# Tuning a nanobody against an algal HMG box protein

The target is an HMG box domain-containing protein from Chlorella ohadii, possibly just one domain of it.

Target sequence: MRLPAEKEAAREAAREVQTKWRANMSPAEKEAYREAMNEAQRTYRVNMSPAEKEAMNEARRDKRVNMSPAEKEAYREADRNKKKARTH

Starting nanobody: QVQLQESGGGLVQPGGSLRLSCAASGSTFSIYFMGWYRQAPGKQRELVAAIISDSFTRYADSVKGRFTISRDNAKNTVYLQMNSLKPEDTAVYYCTAISFPDNEAYWGQGTQVTVSS

Predicted starting complex, target first:
């Protein structure tokens, strides 16, 4: 089990990669990146157990209850895009 | 919970090749990002290659054209093929993975790559 400081460093490195590399992408690369992320999220959801799905749904409800208006709008936009991806 | 196990490091002459492997075990279906970063003594760590969802790959400018990342889903293993190695590539190489839902990050113990005459 990793120490809290090591976990924070790993998460910071991962965020840096996603933000820095995405900032330098062409529009076509950004679309490909987004599609890869959408596919990964779909695969994750398909493979979750029922208990894991229920725990995730509860956490998402709790997050929504505590979101600012701006955060709620970002969440709704992401959810709309996920539904569009599923109709294919 | 995900565990990462690296292998394939070693000593090689300039111009040589090595293939690093990183086997993932545990809840691997939750992993969406796998990659390799490296750190030389006294230097900042550098992410050299990453793969998302088995299809989207990117590389640091310093390794483009020389390194190739790939993934074998049947083995839950990611590879880094390193060709045309230079002394500047000398570092400890760490496999990393990021999982849903909270972007939990994992990394291995590191494997030493030394490129020297």
């Amino acid at each position: 089990m990793r120490l809290p400081a090591e976990k924070e460093a790993a998460r910071e490195a991962a965020r840096e990669v996603q933000t820095k590399w995405r900032a330098n992408m062409s529009p076509a690369e950004k679309e490909a990146y987004r599609e890869a992320m959408n596919e990964a999220q779909r695969t994750y959801r398909v493979n979750m157990s029922p208990a894991e799905k229920e725990a995730m749904n509860e956490a998402r409800r709790d997050k929504r209850v505590n979101m600012s208006p701006a955060e709620k709008e970002a969440y709704r936009e992401a959810d709309r895009n996920k539904k569009k991806a599923r109709t294919h | 919970q995900v565990q990462l196990q690296e292998s394939g490091g070693g000593l090689v002459q300039p111009g040589g090749s090595l293939r690093l492997s990183c086997a993932a075990s545990g809840s691997t279906f939750s992993i969406y990002f796998m990659g390799w970063y490296r750190q030389a003594p006294g230097k900042q760590r550098e992410l050299v290659a990453a793969i998302i969802s088995d299809s989207f790959t990117r590389y640091a400018d310093s390794v483009k054209g020389r390194f190739t990342i790939s993934r074998d889903n049947a083995k839950n293993t990611v590879y880094l093929q390193m060709n045309s190695l230079k002394p500047e590539d000398t570092a400890v190489y760490y496999c990393t993975a990021i999982s849903f839902p909270d972007n939990e990050a994992y990394w291995g113990q590191g494997t030493q790559v030394t490129v020297s005459s």

Residues are numbered sequentially along each chain, without an antibody numbering scheme. Every structure and every effect on binding described here is a computed prediction, not a measurement.

The nanobody starts out lying across a largely helical surface. In CDR1, F29 and S30 meet target Y44, and Y32 meets target M37. Framework L47 and CDR2 cover the area around target W21 and Y33, with R58 forming a salt bridge to target E29. In CDR3, F100 rests against target A40, Q41 and Y44, while E104 pairs with target R11.

Each round makes paired substitutions in the running best. Residues belong to the nanobody unless marked as the target's.

## Round 1

F33D/I52T comes out behind in the prediction, and the starting design stays. I52 had nestled against target Y33, A36 and M37, while F33 had no stable partner. The variant cannot be placed reliably; making both side chains smaller and more polar may suit this hydrophobic area poorly.

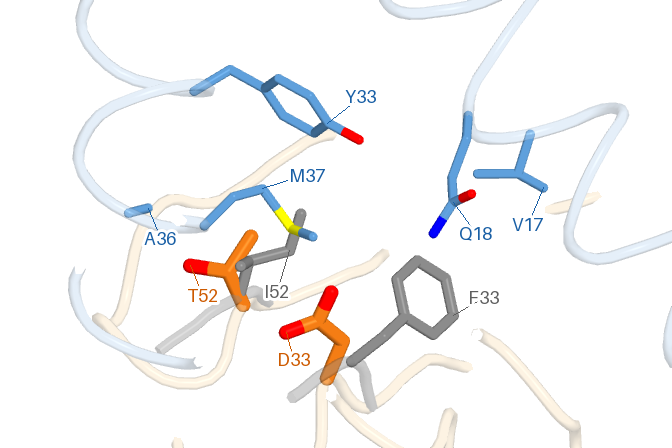
I52T and F33D on the earlier pose, with old side chains gray, new ones orange, and target V17, Q18, Y33, A36 and M37 blue. Each close-up shows one of several predicted models, with close polar atoms joined by dashes; the text goes by what most predictions agree on, which may be fewer bonds.

## Round 2

F56Y/Y59F is computed to be about neutral and is not kept. Y56 retains the phenylalanine's contacts with target A32, Y33 and A36 but loses target M25. Position 59 only grazes target W21, with or without its hydroxyl.

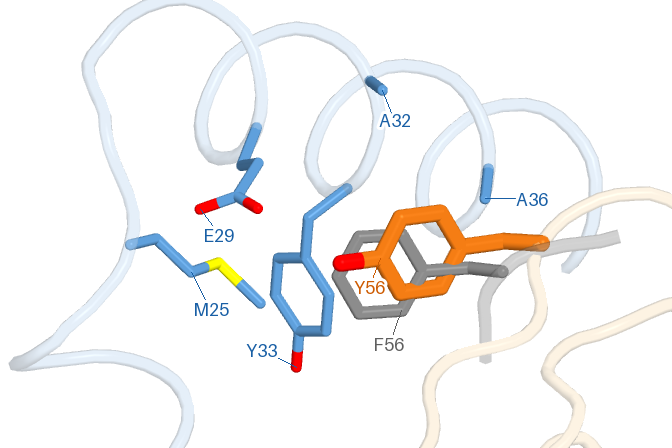
F56Y beside target M25, E29, A32, Y33 and A36.

## Round 3

F29S/I98T comes out level in the prediction, leaving the starting design in place. Serine gives up the ring's contacts with target Y44, N47 and M48, while T98 gains a hydrogen bond to target Q18. Either these changes offset each other or neither matters much.

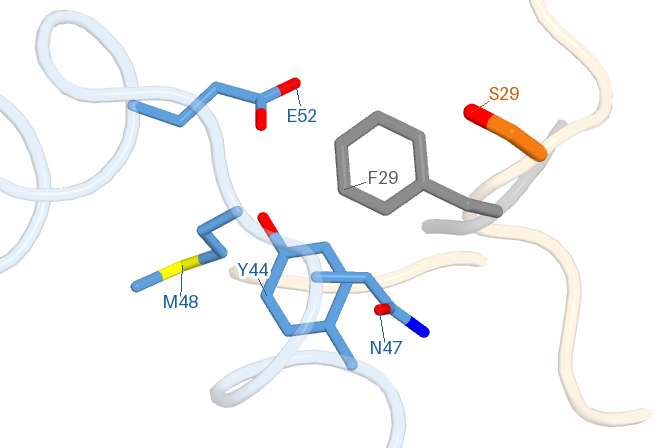
F29S with target Y44, N47, M48 and E52.

## Round 4

S30G/S53N is computed to be favorable and becomes the running best. G30 eases away from target Y44, while the longer N53 settles against target A40, which serine only brushed. Farther off, L47 loses target V17, but E104 gains a salt bridge to target R2 and contacts with target K7 and A10. The benefit may therefore be partly indirect.

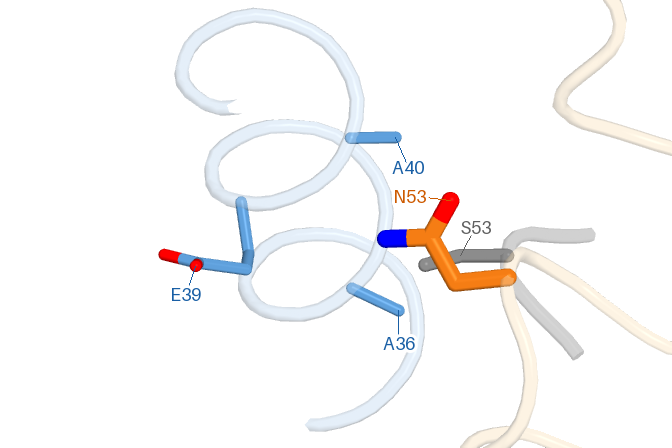
S53N near target A36, E39 and A40.

## Round 5

F56W/F100V falls far behind in the prediction, with no dependable pose, and is dropped. F56 had fitted among target M25, A32, Y33 and A36, where tryptophan may be too bulky. Valine probably cannot span target A40, Q41 and Y44 as F100 did.

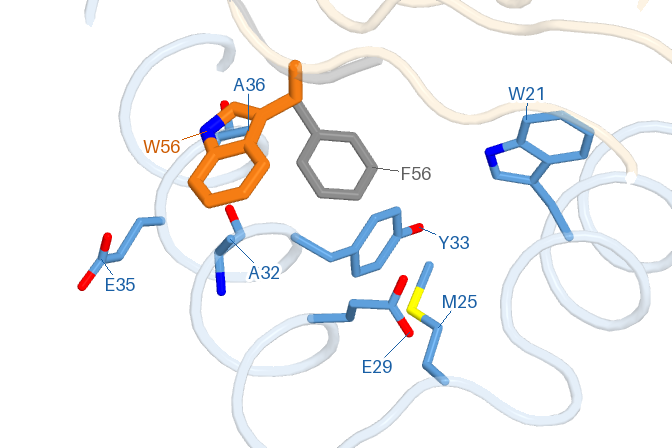
F56W on the earlier pose, near target W21, M25, A32, Y33 and A36.

## Round 6

P101N/A105L comes out ahead in the prediction and is carried forward. Proline scarcely reached target Y44, whereas N101 rests on it and forms a hydrogen bond. L105 keeps alanine's backbone hydrogen bonds to target R2 and A10 and offers more nonpolar surface to target A13 and A14. F100 also gains target M37. Either substitution could account for the improvement.

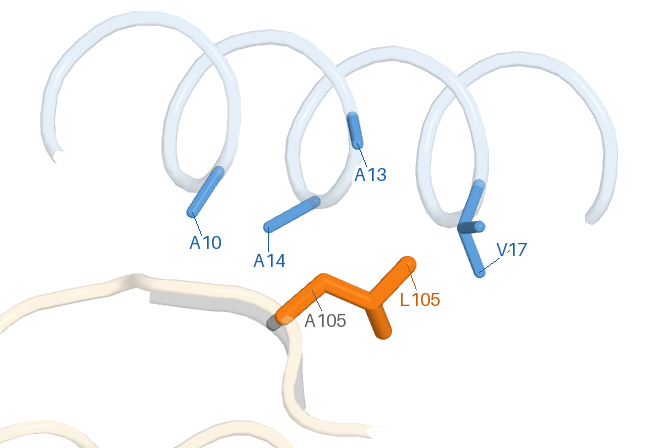
A105L against target A10, A13, A14 and V17.

## Round 7

Y32I/I52V is computed to be strongly unfavorable and is discarded. I32 adds target A40 and Q41 to tyrosine's contact with target M37, but the shorter V52 loses target W21. The nanobody shifts, and I98 leaves target A14 and Q18. Local gains may not repay disruption elsewhere.

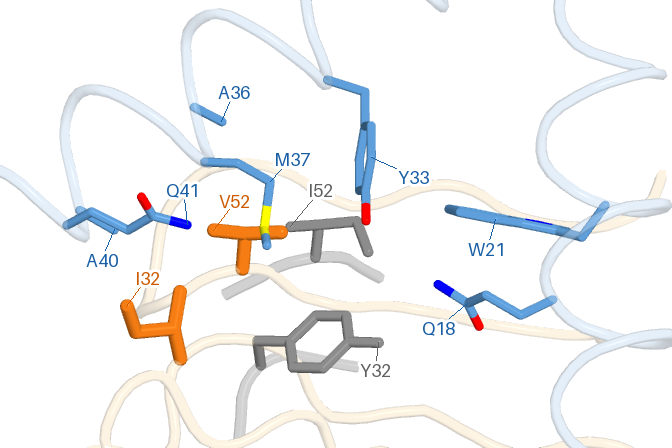
I52V and Y32I among target Q18, W21, Y33, M37, A40 and Q41.

## Round 8

Y32L/L105I also lands far behind in the prediction. L32 reaches the same target residues as I32 did, and the pose again moves. I105 lies against target A14 and R15, without the backbone hydrogen bonds to target R2 and A10. Branching close to the backbone may fit badly here, though the change at 32 could also drive the shift.

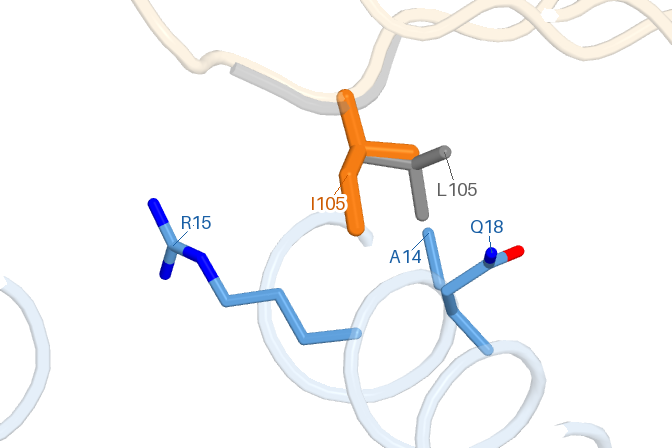
L105I near target A14, R15 and Q18, with the old binder laid onto the new pose.

## Round 9

For G30V/L105S, the computed effect is sharply unfavorable, and no reliable pose emerges. Serine would remove the nonpolar bulk that L105 sets against target A13 and A14. Valine would restrict the backbone at G30, which only skimmed target Y44. Either could unsettle the fit.

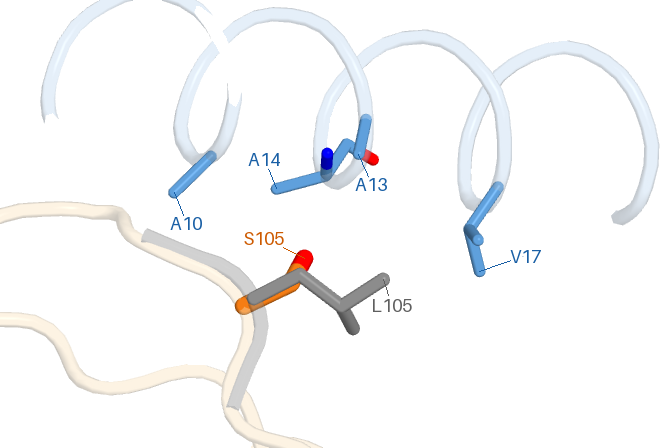
L105S on the earlier pose, with target A10, A13, A14 and V17.

## Round 10

F29Y/E104D comes out far behind in the prediction. Y29 stays on target Y44 but exchanges target M48 and E52 for N47. D104 keeps salt bridges to target R2 and R11 yet loses target K7. Aspartate has the same charge as glutamate but less reach, which may matter in this basic cluster.

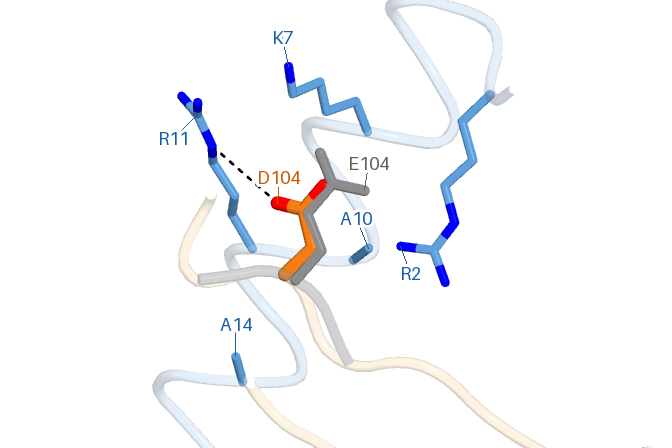
E104D facing target R2, K7, A10, R11 and A14.

## Round 11

F100M/L105R is computed to be highly unfavorable, leaving the pose uncertain. Flexible methionine replaces a flat ring that covered target M37, A40, Q41 and Y44. Arginine brings positive charge to a nonpolar patch near target R2 and R11, where repulsion is plausible.

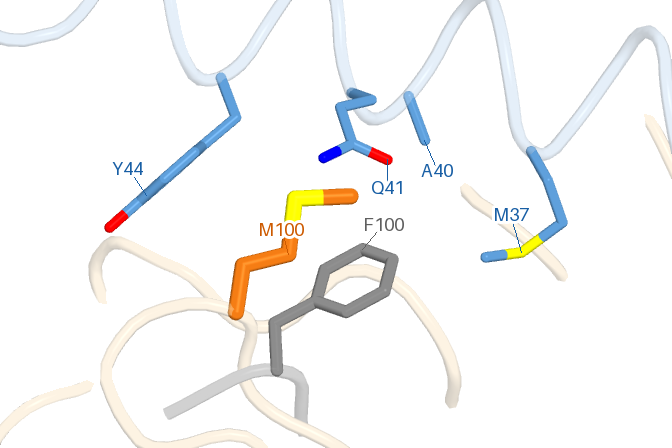
F100M with target M37, A40, Q41 and Y44.

## Round 12

The conservative-looking I98L/F100W ends up far behind in the prediction. L98 still meets target A14 and Q18, but W100 loses target A40, and I52 loses target W21. These modest changes do not fully explain so large a drop, although side-chain shape may matter.

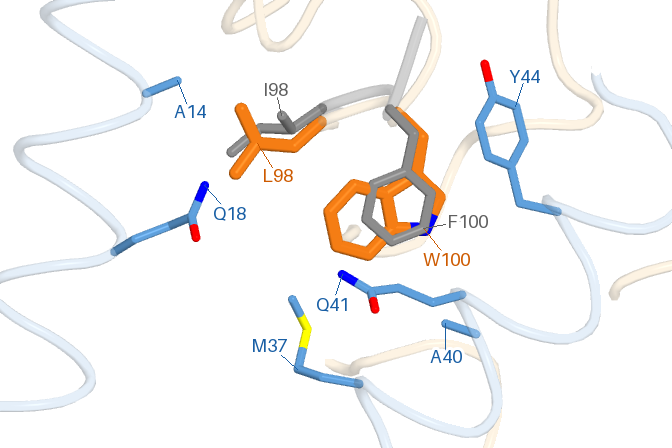
F100W and I98L beside target A14, Q18, M37, A40, Q41 and Y44.

## Round 13

Y32G/Y106F is computed to be very unfavorable. F106 rests on target R2 as tyrosine did, but glycine leaves nothing to touch target M37, and E104 loses its salt bridge to target R11. Removing the ring at 32 is the more drastic change and the likelier cause.

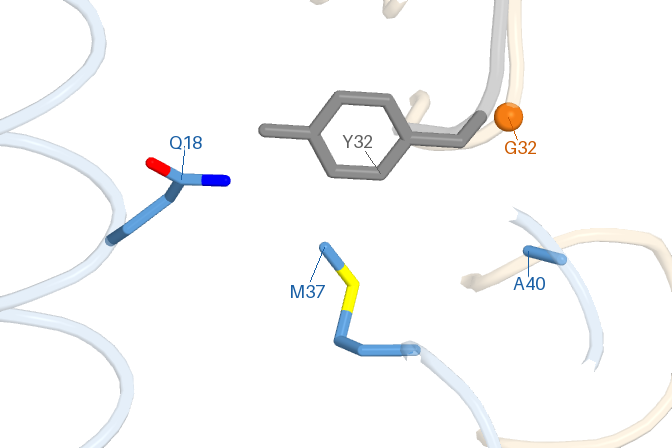
Y32G near target Q18, M37 and A40.

## Round 14

F33R/N103D trails by a wide margin in the prediction. In the running best, F33 lies against target V17 and W21; arginine keeps only the latter. D103 loses asparagine's faint contacts with target A10, R11 and A14. A charge at 33 may be costly beside such nonpolar neighbors.

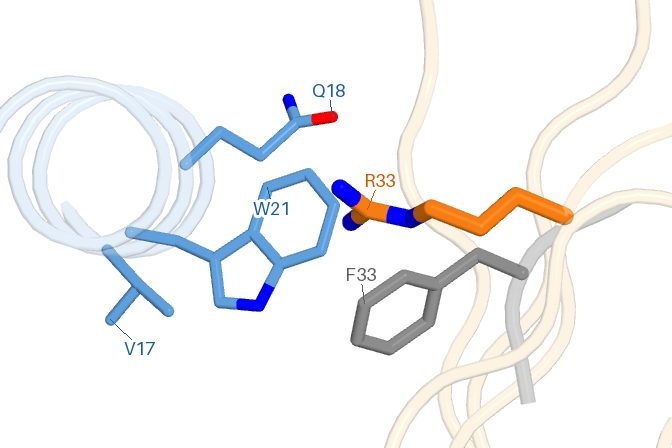
F33R with target V17, Q18 and W21.

## Round 15

Y32R/E104I is computed to be strongly unfavorable and yields no trustworthy pose. Isoleucine cannot reproduce glutamate's salt bridges to target R2, K7 and R11, and arginine replaces the ring on target M37. Both make the nanobody more positive, probably a poor match for this basic target. The round 6 design remains the running best.

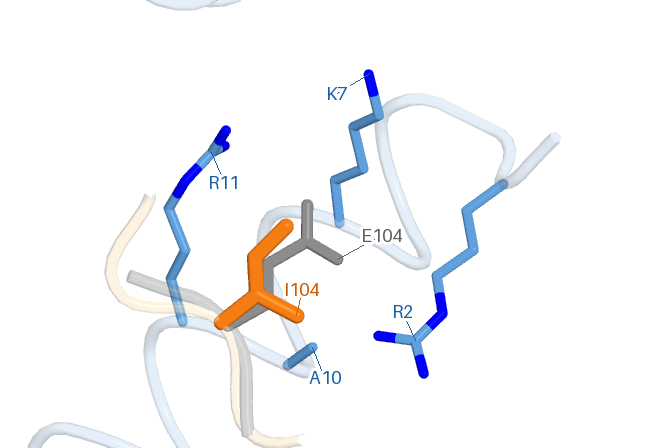
E104I near target R2, K7, A10 and R11.

## Round 16

F29S/I52W comes out ahead in the prediction and takes over as the running best. W52 keeps target W21 and Y33 and trades target A36 and M37 for Q18, which it both leans on and hydrogen-bonds to. N53 picks up target A36, while S29 retains only a light touch on target Y44. The tryptophan's combination of broad ring and hydrogen-bond donor plausibly helps, but it is not tested alone.

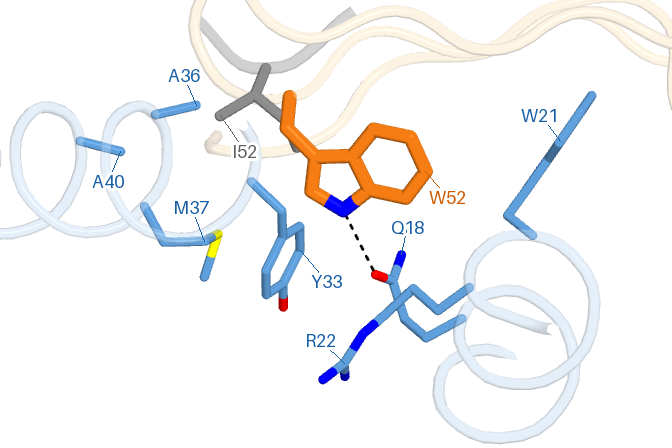
I52W among target Q18, W21, Y33, A36 and M37.

## Round 17

With Y59N/I98W, the computed result is very unfavorable, and the nanobody has no clear placement. I98 had sat against target A14 and Q18, where tryptophan may lack room. Y59 only brushed target W21, but replacing it could disturb the nanobody itself.

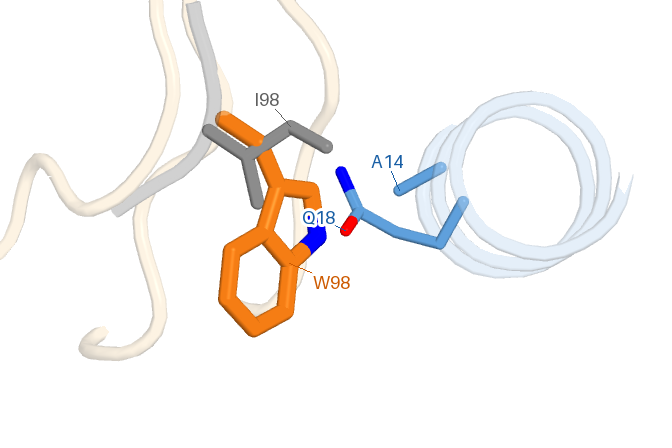
I98W on the earlier pose, beside target A14 and Q18.

## Round 18

Y32W/R58L is computed to make little difference and is not adopted. W32 keeps target M37 and adds Q18. L58 gives up the salt bridge to target E29 and hydrogen bonds to the backbone of target W21 and A23, instead resting against target W21, M25 and E29. Added packing may offset the lost polar interactions.

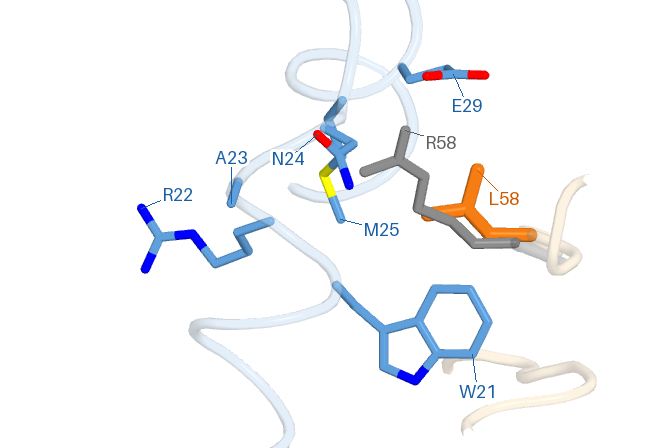
R58L with target W21, A23, M25 and E29.

## Round 19

R58Y/N101Y comes out far behind in the prediction and is set aside. Y58 touches target W21 and N24 but lacks arginine's polar bonds, Y101 loses the hydrogen bond to target Y44, and W52 detaches from target Q18. Since round 18 tolerates losing the arginine, ring bulk at 58 or the change at 101 is the likelier problem.

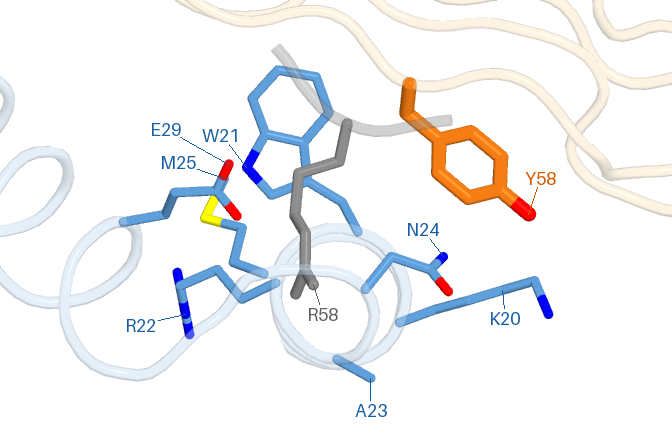
R58Y near target W21, A23, N24, M25 and E29.

## What the predictions favor

The best design overall comes from round 16 and carries F29S/S30G/I52W/S53N/P101N/A105L. Its modelled interface is confident, and it comes out far ahead of the start in the prediction.

Final nanobody: QVQLQESGGGLVQPGGSLRLSCAASGSTSGIYFMGWYRQAPGKQRELVAAIWNDSFTRYADSVKGRFTISRDNAKNTVYLQMNSLKPEDTAVYYCTAISFNDNELYWGQGTQVTVSS

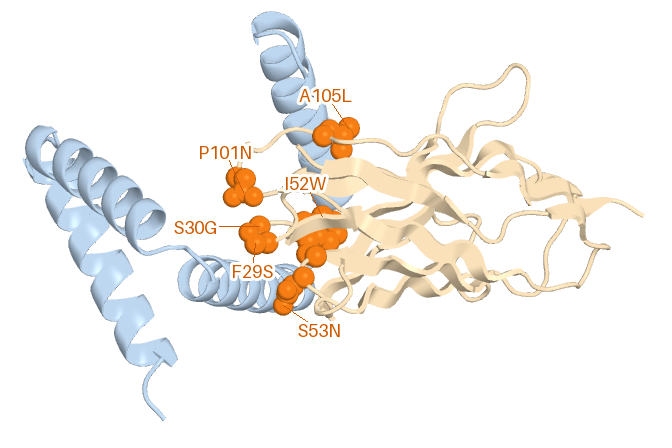
The final complex, with the target pale blue, the nanobody pale orange and substituted side chains as orange spheres.

Because substitutions come in pairs, preferences at single positions are inferences. At the center, the predictions favor aromatic and nonpolar cover: F33 on target V17 and W21, W52 on target Q18, W21 and Y33, phenylalanine or tyrosine at 56 on target A32 and Y33, and a large ring at 32 on target M37. Beside them, R58 pairs with target E29, though leucine appears tolerable alongside W32.

In CDR3, they favor a compact residue such as I98 near target A14 and Q18, F100 across target M37 to Y44, and N101 hydrogen-bonding to target Y44. E104 supplies a long acidic side chain for target R2 and R11, while L105 combines backbone hydrogen bonds with packing on target A13, A14 and V17. The ring at 29 appears dispensable.

The changes to avoid, on these predictions, are charge at 33, non-aromatic residues at 32, shrinking 52, oversized rings at 56, 58, 98 or 101, replacing F100, shortening or neutralizing E104, and swapping L105 for isoleucine or a polar residue.